Interviewer: The target is V-type ATP synthase subunit E from Levyella massiliensis, possibly just one domain of it.

Target sequence: MAQLEQITEQIRKDAKQQAEAIHADAQKKLNEERQQALEEAQKKANAIIEHAKRQKGAIQDRVLAETERKERNACLAAKQDLVRRVFEEAEEKLRHPDPAKVKAILEEYLRENPLEEGGVVELPEGFPALSDASVPVEYASDLVSGFRIRKNGMRENFDFPEIMHYLRQSLEQEVLQAMMEGEE

Starting minibinder: MFSKKQEEKFQKRLEKKMRKELKPKDDDDDGGKSDDLLTDLILLIPEAIIDALMKKIEKKKKKKK

Structure prediction before any mutation:
Amino acid sequence: MAQLEQITEQIRKDAKQQAEAIHADAQKKLNEERQQALEEAQKKANAIIEHAKRQKGAIQDRVLAETERKERNACLAAKQDLVRRVFEEAEEKLRHPDPAKVKAILEEYLRENPLEEGGVVELPEGFPALSDASVPVEYASDLVSGFRIRKNGMRENFDFPEIMHYLRQSLEQEVLQAMMEGEE
Amino acid sequence: MFSKKQEEKFQKRLEKKMRKELKPKDDDDDGGKSDDLLTDLILLIPEAIIDALMKKIEKKKKKKK
């Protein structure tokens, strides 16, 4: 009686312990698999974040560089436009010089460089009469301002717009350079 | 903005450049000074450029649209 009950109780106890061990081992394996999955998910998440950080930095650098380039280009374009407008206004002023001033210049030139036989002074229409009436003069409708002189096989052109046109590229560079030095 | 000193320096630069570009070959010391160049002509063109520059600077300073 007591011996049989002890054997039955031991069998039941052993079965319960084995069932608990199987459950504990299964739980341990499940926890290990979960931990591995979490670690892998964390690695993937970190890689995504790091990639996004590098991409953000690259975009920010590109935008900054583009903005700086656009700013420099706009500044240069504005300076070039100002120079162009300066020369347009200067050329306009030279088309309408003070006639008395031009006359004084011409008469001083003729004193230092007398006309030779067959020399002619070409003047714009409406130019004031010269002090020396013996000077041969021709009026040219294509002459805006200044004067032209033909002497002994040479033609000297003192047409003010033409002189400005001849010098423009060289003088524009000087004006632009002076603006850059004065500003910066 | 240009000071008066800078304006004079700039005008002298332009005058020098014009003399260089318009200078005839040879012989300022041959017999004529300003043989093919007139002092007043050399001053007229830089003066017009300076006046135009100052006018454009003045308009920017007022800042009307």
């Amino acid at each position: 009686m007591a011996q049989l009950e002890q054997i039955t109780e031991q069998i039941r106890k052993d079965a319960k312990q084995q069932a608990e061990a199987i459950h504990a081992d299964a739980q341990k394996k499940l926890n290990e698999e979960r931990q591995q999955a979490l670690e892998e998910a964390q690695k993937k998440a970190n890689a995504i974040i790091e990639h996004a950080k590098r991409q953000k930095g690259a975009i920010q650098d590109r935008v900054l560089a583009e903005t700086e380039r656009k700013e420099r280009n706009a500044c240069l374009a504005a300076k070039q436009d100002l120079v162009r407008r300066v020369f347009e206004e200067a050329e306009e002023k030279l088309r309408h010089p003070d006639p008395a001033k031009v006359k004084a210049i011409l008469e001083e030139y003729l004193r230092e460089n007398p006309l030779e036989e067959g020399g002619v002074v070409e003047l714009p229409e409406g130019f004031p009469a010269l002090s020396d009436a013996s000077v041969p003069v021709e009026y040219a409708s294509d002459l805006v301002s200044g004067f032209r002189i033909r002497k002994n096989g040479m033609r000297e052109n003192f047409d003010f717009p033409e002189i400005m046109h001849y010098l423009r590229q060289s003088l524009e560079q000087e004006v632009l350079q002076a603006m850059m030095e004065g500003e910066e | 903005m240009f000071s008066k000193k800078q304006e004079e320096k700039f005008q002298k630069r332009l005058e020098k450049k014009m003399r260089k570009e318009l200078k005839p070959k040879d012989d300022d010391d041959d017999g004529g000074k300003s043989d093919d160049l007139l002092t007043d002509l050399i001053l007229l063109i830089p003066e017009a450029i300076i006046d135009a520059l100052m006018k454009k600077i003045e308009k920017k300073k007022k800042k009307k649209k």

Designer: All structures and binding effects here are computed rather than measured, and may be mistaken.

Interviewer: The first candidate is p.Asp26Tyr/p.Leu37Met, in the binder's first and second helices respectively. Can I order it without losing binding?

Designer: The starting design has no reliable pose, so neither old residue has known partners. Yes, predicted binding improves, and this becomes the reference. Tyr26 hydrogen-bonds to the backbone of target Asn157 and rests on Phe158, while Met37 meets target Ile105, Tyr109 and Phe158. Together they probably anchor the binder on this hydrophobic patch.

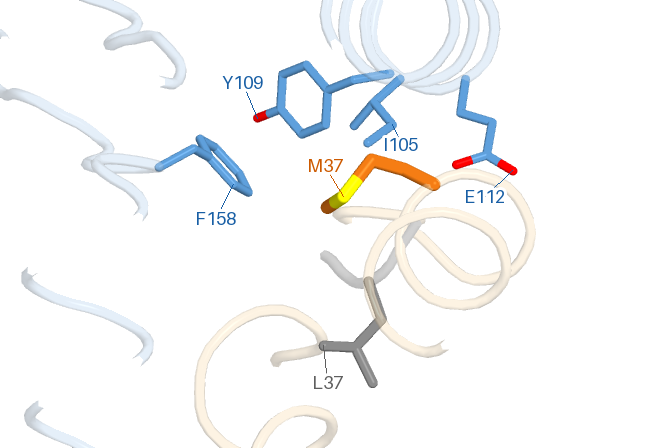
The p.Leu37Met edit near target Ile105, Tyr109 and Phe158, with the old binder overlaid on the new pose, the old side chain gray, the new orange and target residues blue. In every panel, a dashed line is a polar contact in that particular model; some don't hold up in repeat predictions, and the text doesn't count them.

Interviewer: Does p.Arg13Lys/p.Ile45Lys make a stronger partner? Arg13, in the first helix, forms salt bridges with target Glu174 and Glu181. Ile45, in the second, contacts target Leu94 and Met164.

Designer: No, a far weaker one is predicted, with no dependable pose. Burying a charge at 45 is a likely cause, though the edits aren't separated.

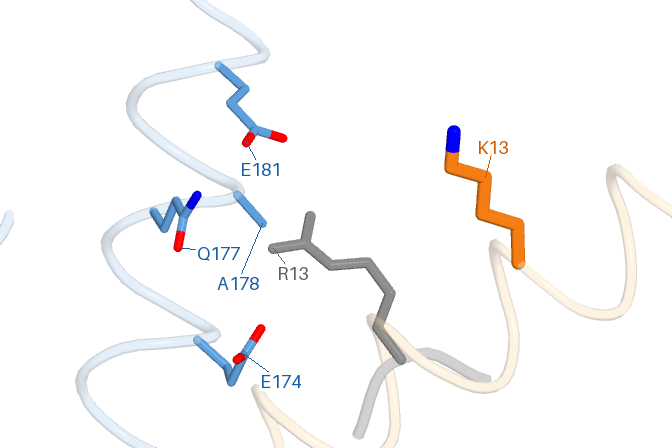
The p.Arg13Lys edit, overlaid on the earlier pose, near target Glu174 and Glu181.

Interviewer: What's your verdict on p.Lys33Ala/p.Ile45Leu? Lys33, in the connecting loop, makes a backbone hydrogen bond to target Asn113, and Ile45 sits as before.

Designer: Neither help nor hindrance in the model, so the reference stays. Leu45 keeps isoleucine's partners, as suits a similar side chain. Ala33 touches target Phe158, and binder Gly32 takes over the bond to Asn113.

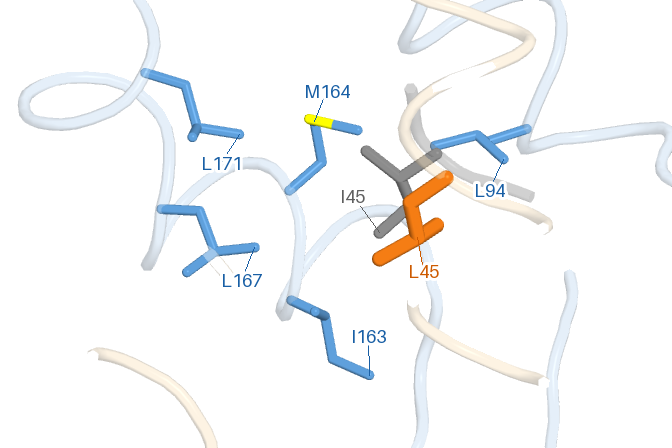
The p.Ile45Leu edit near target Leu94 and Met164.

Interviewer: Is p.Ile45Pro/p.Lys55Glu safe to order? Besides Ile45, it replaces a second-helix lysine that pairs with target Glu89 but lies near Lys93.

Designer: No, predicted binding drops sharply and the pose becomes uncertain. Proline may break the helix, and Glu55 could repel Glu89.

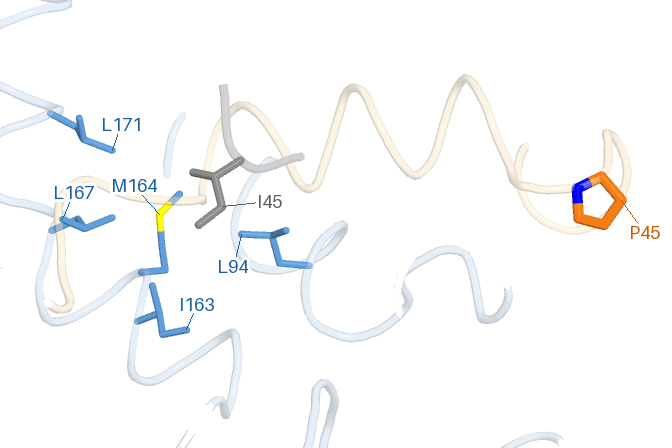
The p.Ile45Pro edit, overlaid on the earlier pose, near target Leu94 and Met164.

Interviewer: Would p.Arg13Ile/p.Lys33Asn bind more strongly? Those residues hold the two target glutamates and Asn113, respectively.

Designer: No, the prediction is much weaker, without a settled pose. Isoleucine cannot form salt bridges, which may explain it, though Asn33 could contribute.

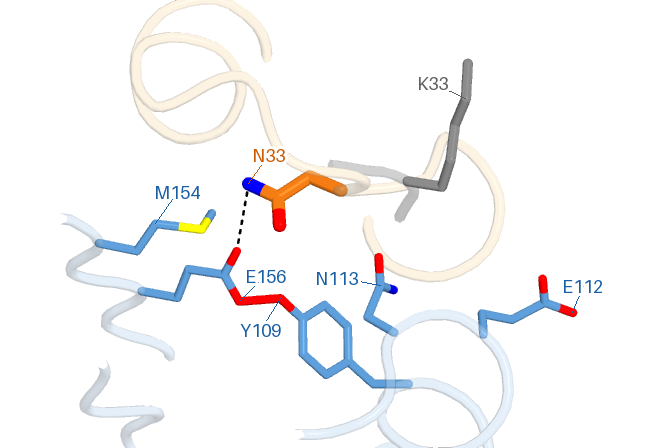
The p.Lys33Asn edit near target Glu112 and Asn113.

Interviewer: Does p.Glu21Met/p.Ile45Phe help or hinder? Glu21, in the first helix, lies against target Leu167, and Ile45 against Leu94 and Met164.

Designer: It's a large predicted help, and becomes the reference. Met21 contacts target Tyr166, Leu167 and Ser170, with a backbone hydrogen bond to Tyr166. Phe45 adds target Phe160 and Ile163 to isoleucine's partners. Removing a charge beside leucine and filling the hydrophobic surface more fully may both matter.

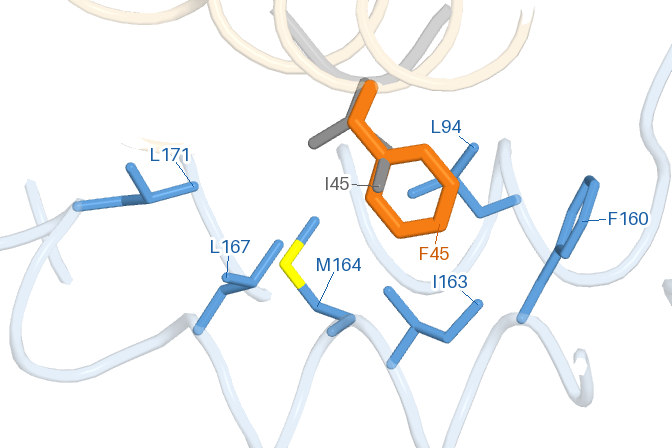
The p.Ile45Phe edit among target Leu94, Phe160, Ile163 and Met164.

Interviewer: Can I order p.Phe2Tyr/p.Phe45Met without worry? Phe2, in the binder's opening loop, only grazes target Ala178, while Phe45 has those hydrophobic partners.

Designer: No, binding is expected to fall steeply. Tyr2 finds no steady partner, and Met45 keeps the same neighbours, so the contacts explain little. A flexible chain may fill the space less well than a ring.

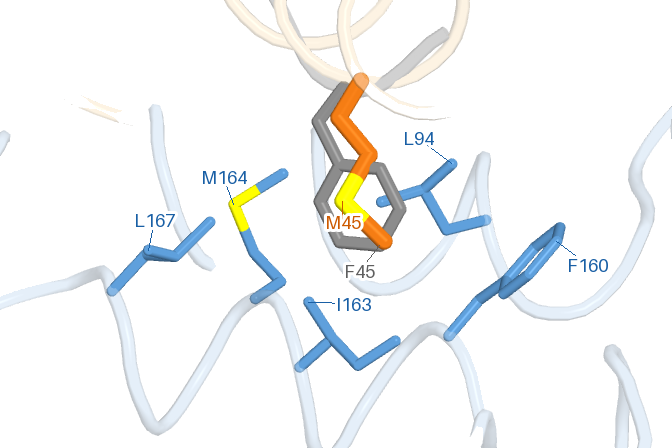
The p.Phe45Met edit among target Leu94, Phe160, Ile163 and Met164.

Interviewer: Is p.Ile49Tyr/p.Lys56Trp a stronger partner? In the second helix, Ile49 touches target Phe87 and Met164. Lys56 lies along target Leu82, Arg85 and Val86 and pairs with Glu89.

Designer: No, a weaker one in the model. Tyr49 keeps Phe87 but trades Met164 for Ala90 and Leu171, and Trp56 loses the salt bridge. The added bulk or the missing charge could be responsible.

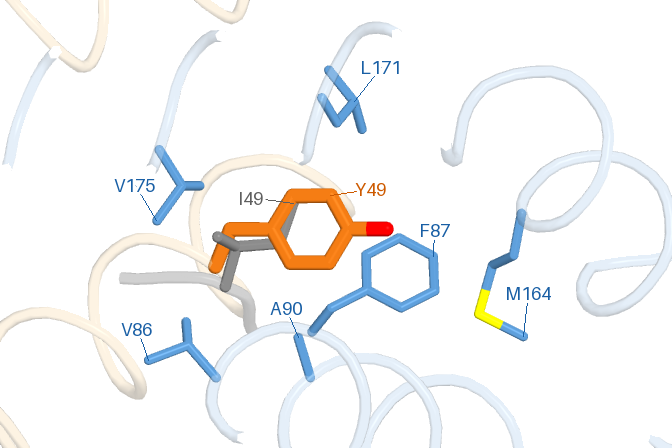
The p.Ile49Tyr edit near target Phe87, Ala90 and Leu171.

Interviewer: How do you judge p.Arg13Lys/p.Tyr26Ile? Arg13 bridges the target glutamates, and Tyr26 engages target Asn157 and Phe158.

Designer: A major predicted hindrance, leaving no trustworthy pose. Lysine keeps the charge, whereas isoleucine has neither ring nor hydroxyl, so I suspect position 26 without being able to isolate it.

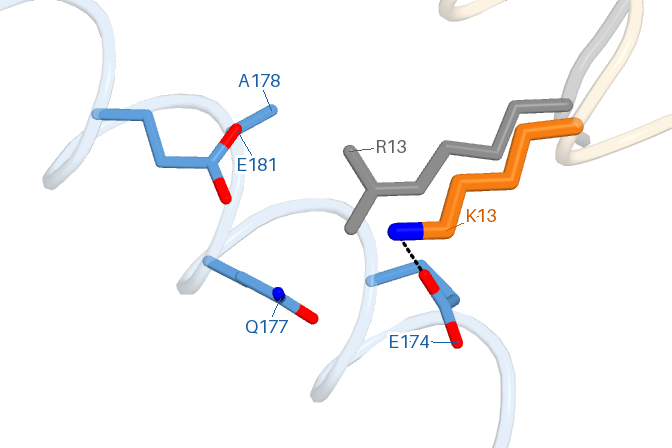
The p.Arg13Lys edit near target Glu174 and Glu181.

Interviewer: Will binding survive p.Arg13Tyr/p.Leu14Ile? Next to the salt-bridging arginine, binder Leu14 brushes target Leu171 and Glu174.

Designer: It likely drops a long way, and the model cannot place the binder reliably. Tyrosine removes the charge facing the glutamates, and isoleucine may suit the helix less well.

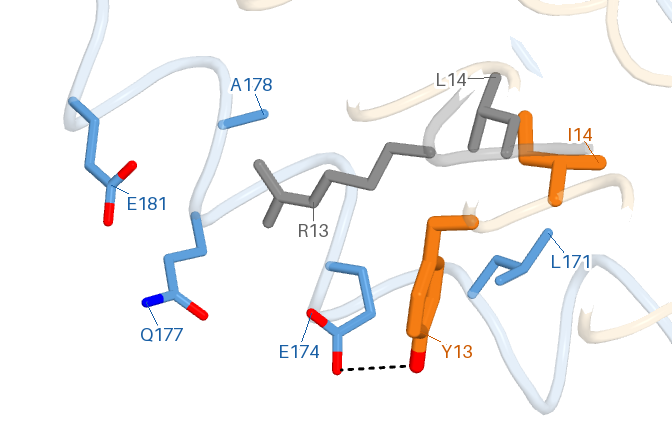
The p.Arg13Tyr/p.Leu14Ile edits near target Leu171, Glu174 and Glu181.

Interviewer: Does p.Ser34Ala/p.Leu53Gly strengthen the pairing? Loop residue Ser34 just reaches target Glu112, and second-helix Leu53 rests on target Val86.

Designer: No, it's predicted to weaken it. Ala34 changes little, but Gly53 nearly loses Val86, and binder Met37 and Leu41 also shed contacts. Glycine probably leaves a gap and loosens the helix.

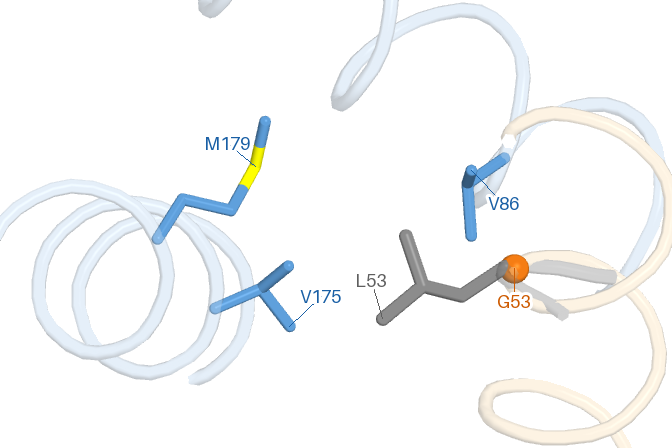
The p.Leu53Gly edit near target Val86.

Interviewer: What about p.Ile49Arg/p.Leu53Met, where the old residues cover target Phe87, Met164 and Val86?

Designer: A severe hindrance in the prediction, with no convincing pose. Arginine's charge among hydrophobic residues seems the likelier problem, since methionine resembles leucine.

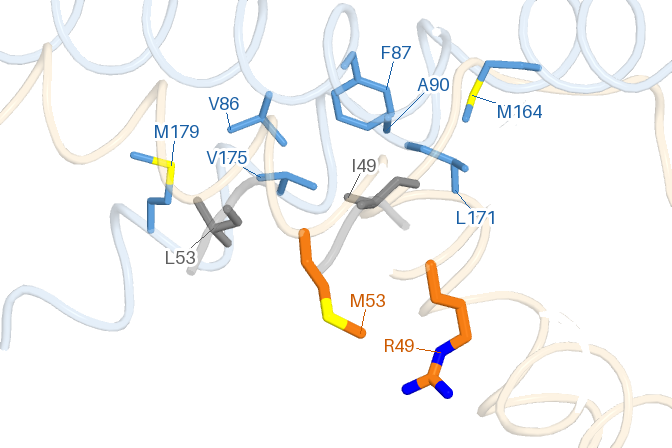
The p.Ile49Arg/p.Leu53Met edits, overlaid on the earlier pose, near target Val86, Phe87 and Met164.

Interviewer: Can I safely order p.Leu22Phe/p.Met37Phe? First-helix Leu22 contacts target Ile163, Tyr166 and Leu167. Met37 meets target Ile105, Tyr109 and Phe158, with a backbone bond to Glu112.

Designer: No, predicted binding drops. Phe22 only skims Ile163, while Phe37 adds target Glu108 but loses the backbone bond. Binder Met21 also loses its bond to Tyr166, suggesting that the rings shift the fit.

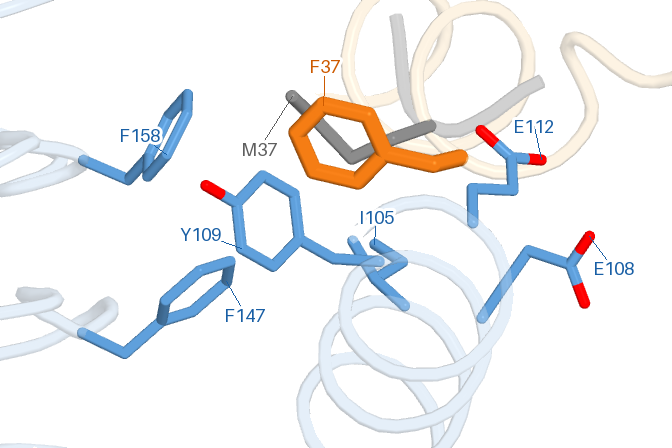
The p.Met37Phe edit near target Ile105, Glu108, Tyr109 and Phe158.

Interviewer: Does p.Phe10Leu/p.Ser34Asn give the target a stronger partner? First-helix Phe10 lies on target Glu174, Val175 and Ala178, and Ser34 hardly touches Glu112.

Designer: Yes, a stronger one is predicted, and it becomes the reference. Leu10 keeps Val175 and Ala178. Asn34 contacts target Tyr109 and hydrogen-bonds to Asn113, replacing binder Lys33's bond. Binder Phe2 and Leu14 gain packing too, perhaps because the smaller leucine lets the helix settle.

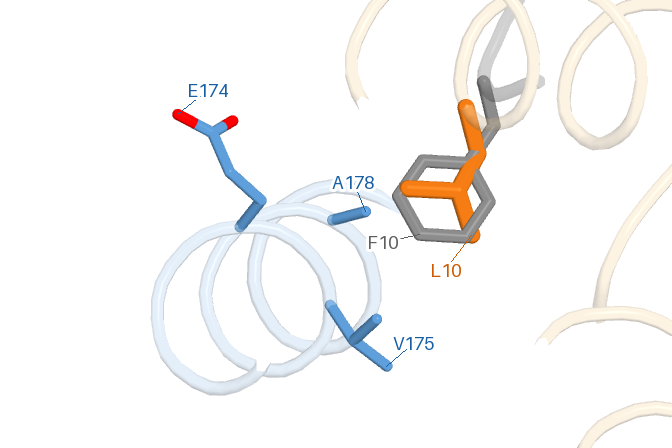
The p.Phe10Leu edit near target Glu174, Val175 and Ala178.

Interviewer: Your verdict on p.Phe2Met/p.Ala52Val? Phe2 now touches target Ala178 and Met179, and second-helix Ala52 touches target Val86 and Glu89.

Designer: No real predicted change, so the reference stays. Val52 adds target Ala90, but Met2 has no stable contact, and binder Ala48 and Asn34 lose packing. Gains and losses may cancel.

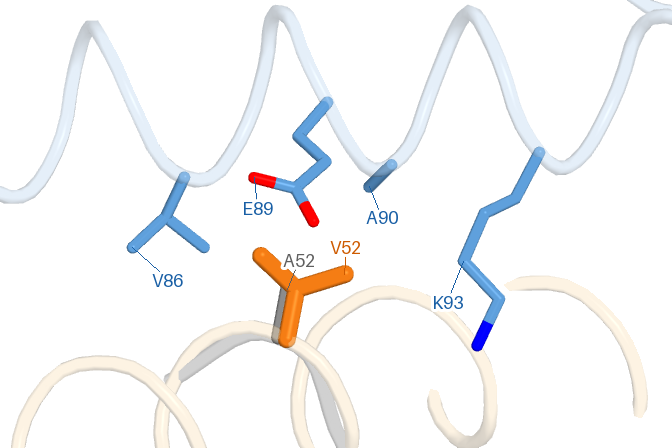
The p.Ala52Val edit near target Val86, Glu89 and Ala90.

Interviewer: Can I order p.Asp36Lys/p.Lys56Met without losing binding? Second-helix Asp36 sits against target Glu108 and makes a backbone bond to Glu112, despite their like charges. Lys56 pairs with target Glu89.

Designer: Yes, predicted binding holds steady, though the reference stays. Lys36 touches Glu108 without a salt bridge. Met56 keeps lysine's packing but loses the charge pair, perhaps offsetting the relieved repulsion at 36.

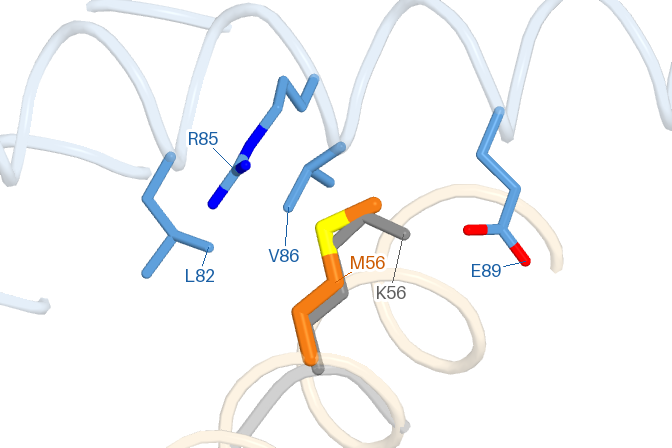
The p.Lys56Met edit near target Leu82, Arg85, Val86 and Glu89.

Interviewer: Is p.Arg13Lys/p.Asp40Leu a stronger partner? Arg13 holds both target glutamates and now hydrogen-bonds to Gln177. Second-helix Asp40 lies near the like-charged target Glu108.

Designer: No, an equivalent one in the model, and it isn't kept. Lys13 scarcely reaches the glutamates, while Leu40 contacts target Ala104, Ile105 and Glu108. The new packing may compensate, or lysine may simply be tolerable.

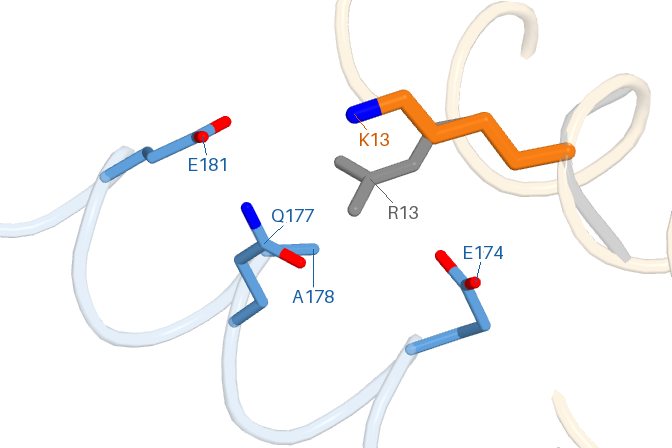
The p.Arg13Lys edit near target Glu174, Gln177 and Glu181.

Interviewer: Which design is best overall?

Designer: The one carrying p.Phe10Leu/p.Glu21Met/p.Asp26Tyr/p.Ser34Asn/p.Leu37Met/p.Ile45Phe. It has a confidently modelled interface and is predicted to bind far better than the start.

Final sequence: MFSKKQEEKLQKRLEKKMRKMLKPKYDDDDGGKNDDMLTDLILLFPEAIIDALMKKIEKKKKKKK

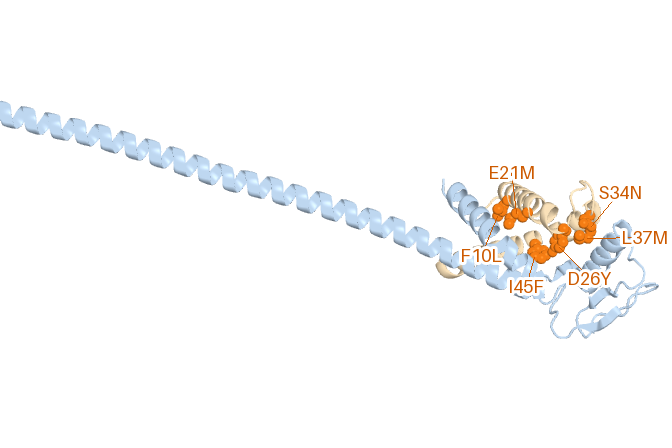
The final complex, with the target pale blue, the binder pale orange and side chains that differ from the start as orange spheres.

Interviewer: What does this target want from a binder?

Designer: The predictions favor two helices with hydrophobic faces. On the first, Leu10, Leu14, Met18, Met21 and Leu22 cover the target from Ile163 to Ala178. On the second, Met37, Leu41, Leu44, Phe45, Ile49 and Leu53 cover target Val86, Phe87, Leu94, Ile105, Phe160 and Met164, with an aromatic ring preferred at 45.

Around that core, they favor Tyr26 against target Asn157 and Phe158, Asn34 bonding to Asn113, a positive residue at 13 facing Glu174 and Glu181, and lysines at 55 and 56 beside Glu89, though methionine can serve at 56.

They disfavor charges at binder positions 45 and 49, proline or glycine in the second helix, and bulky rings at 22, 37, 49 and 56. Since every candidate pairs two edits, each single preference remains an inference.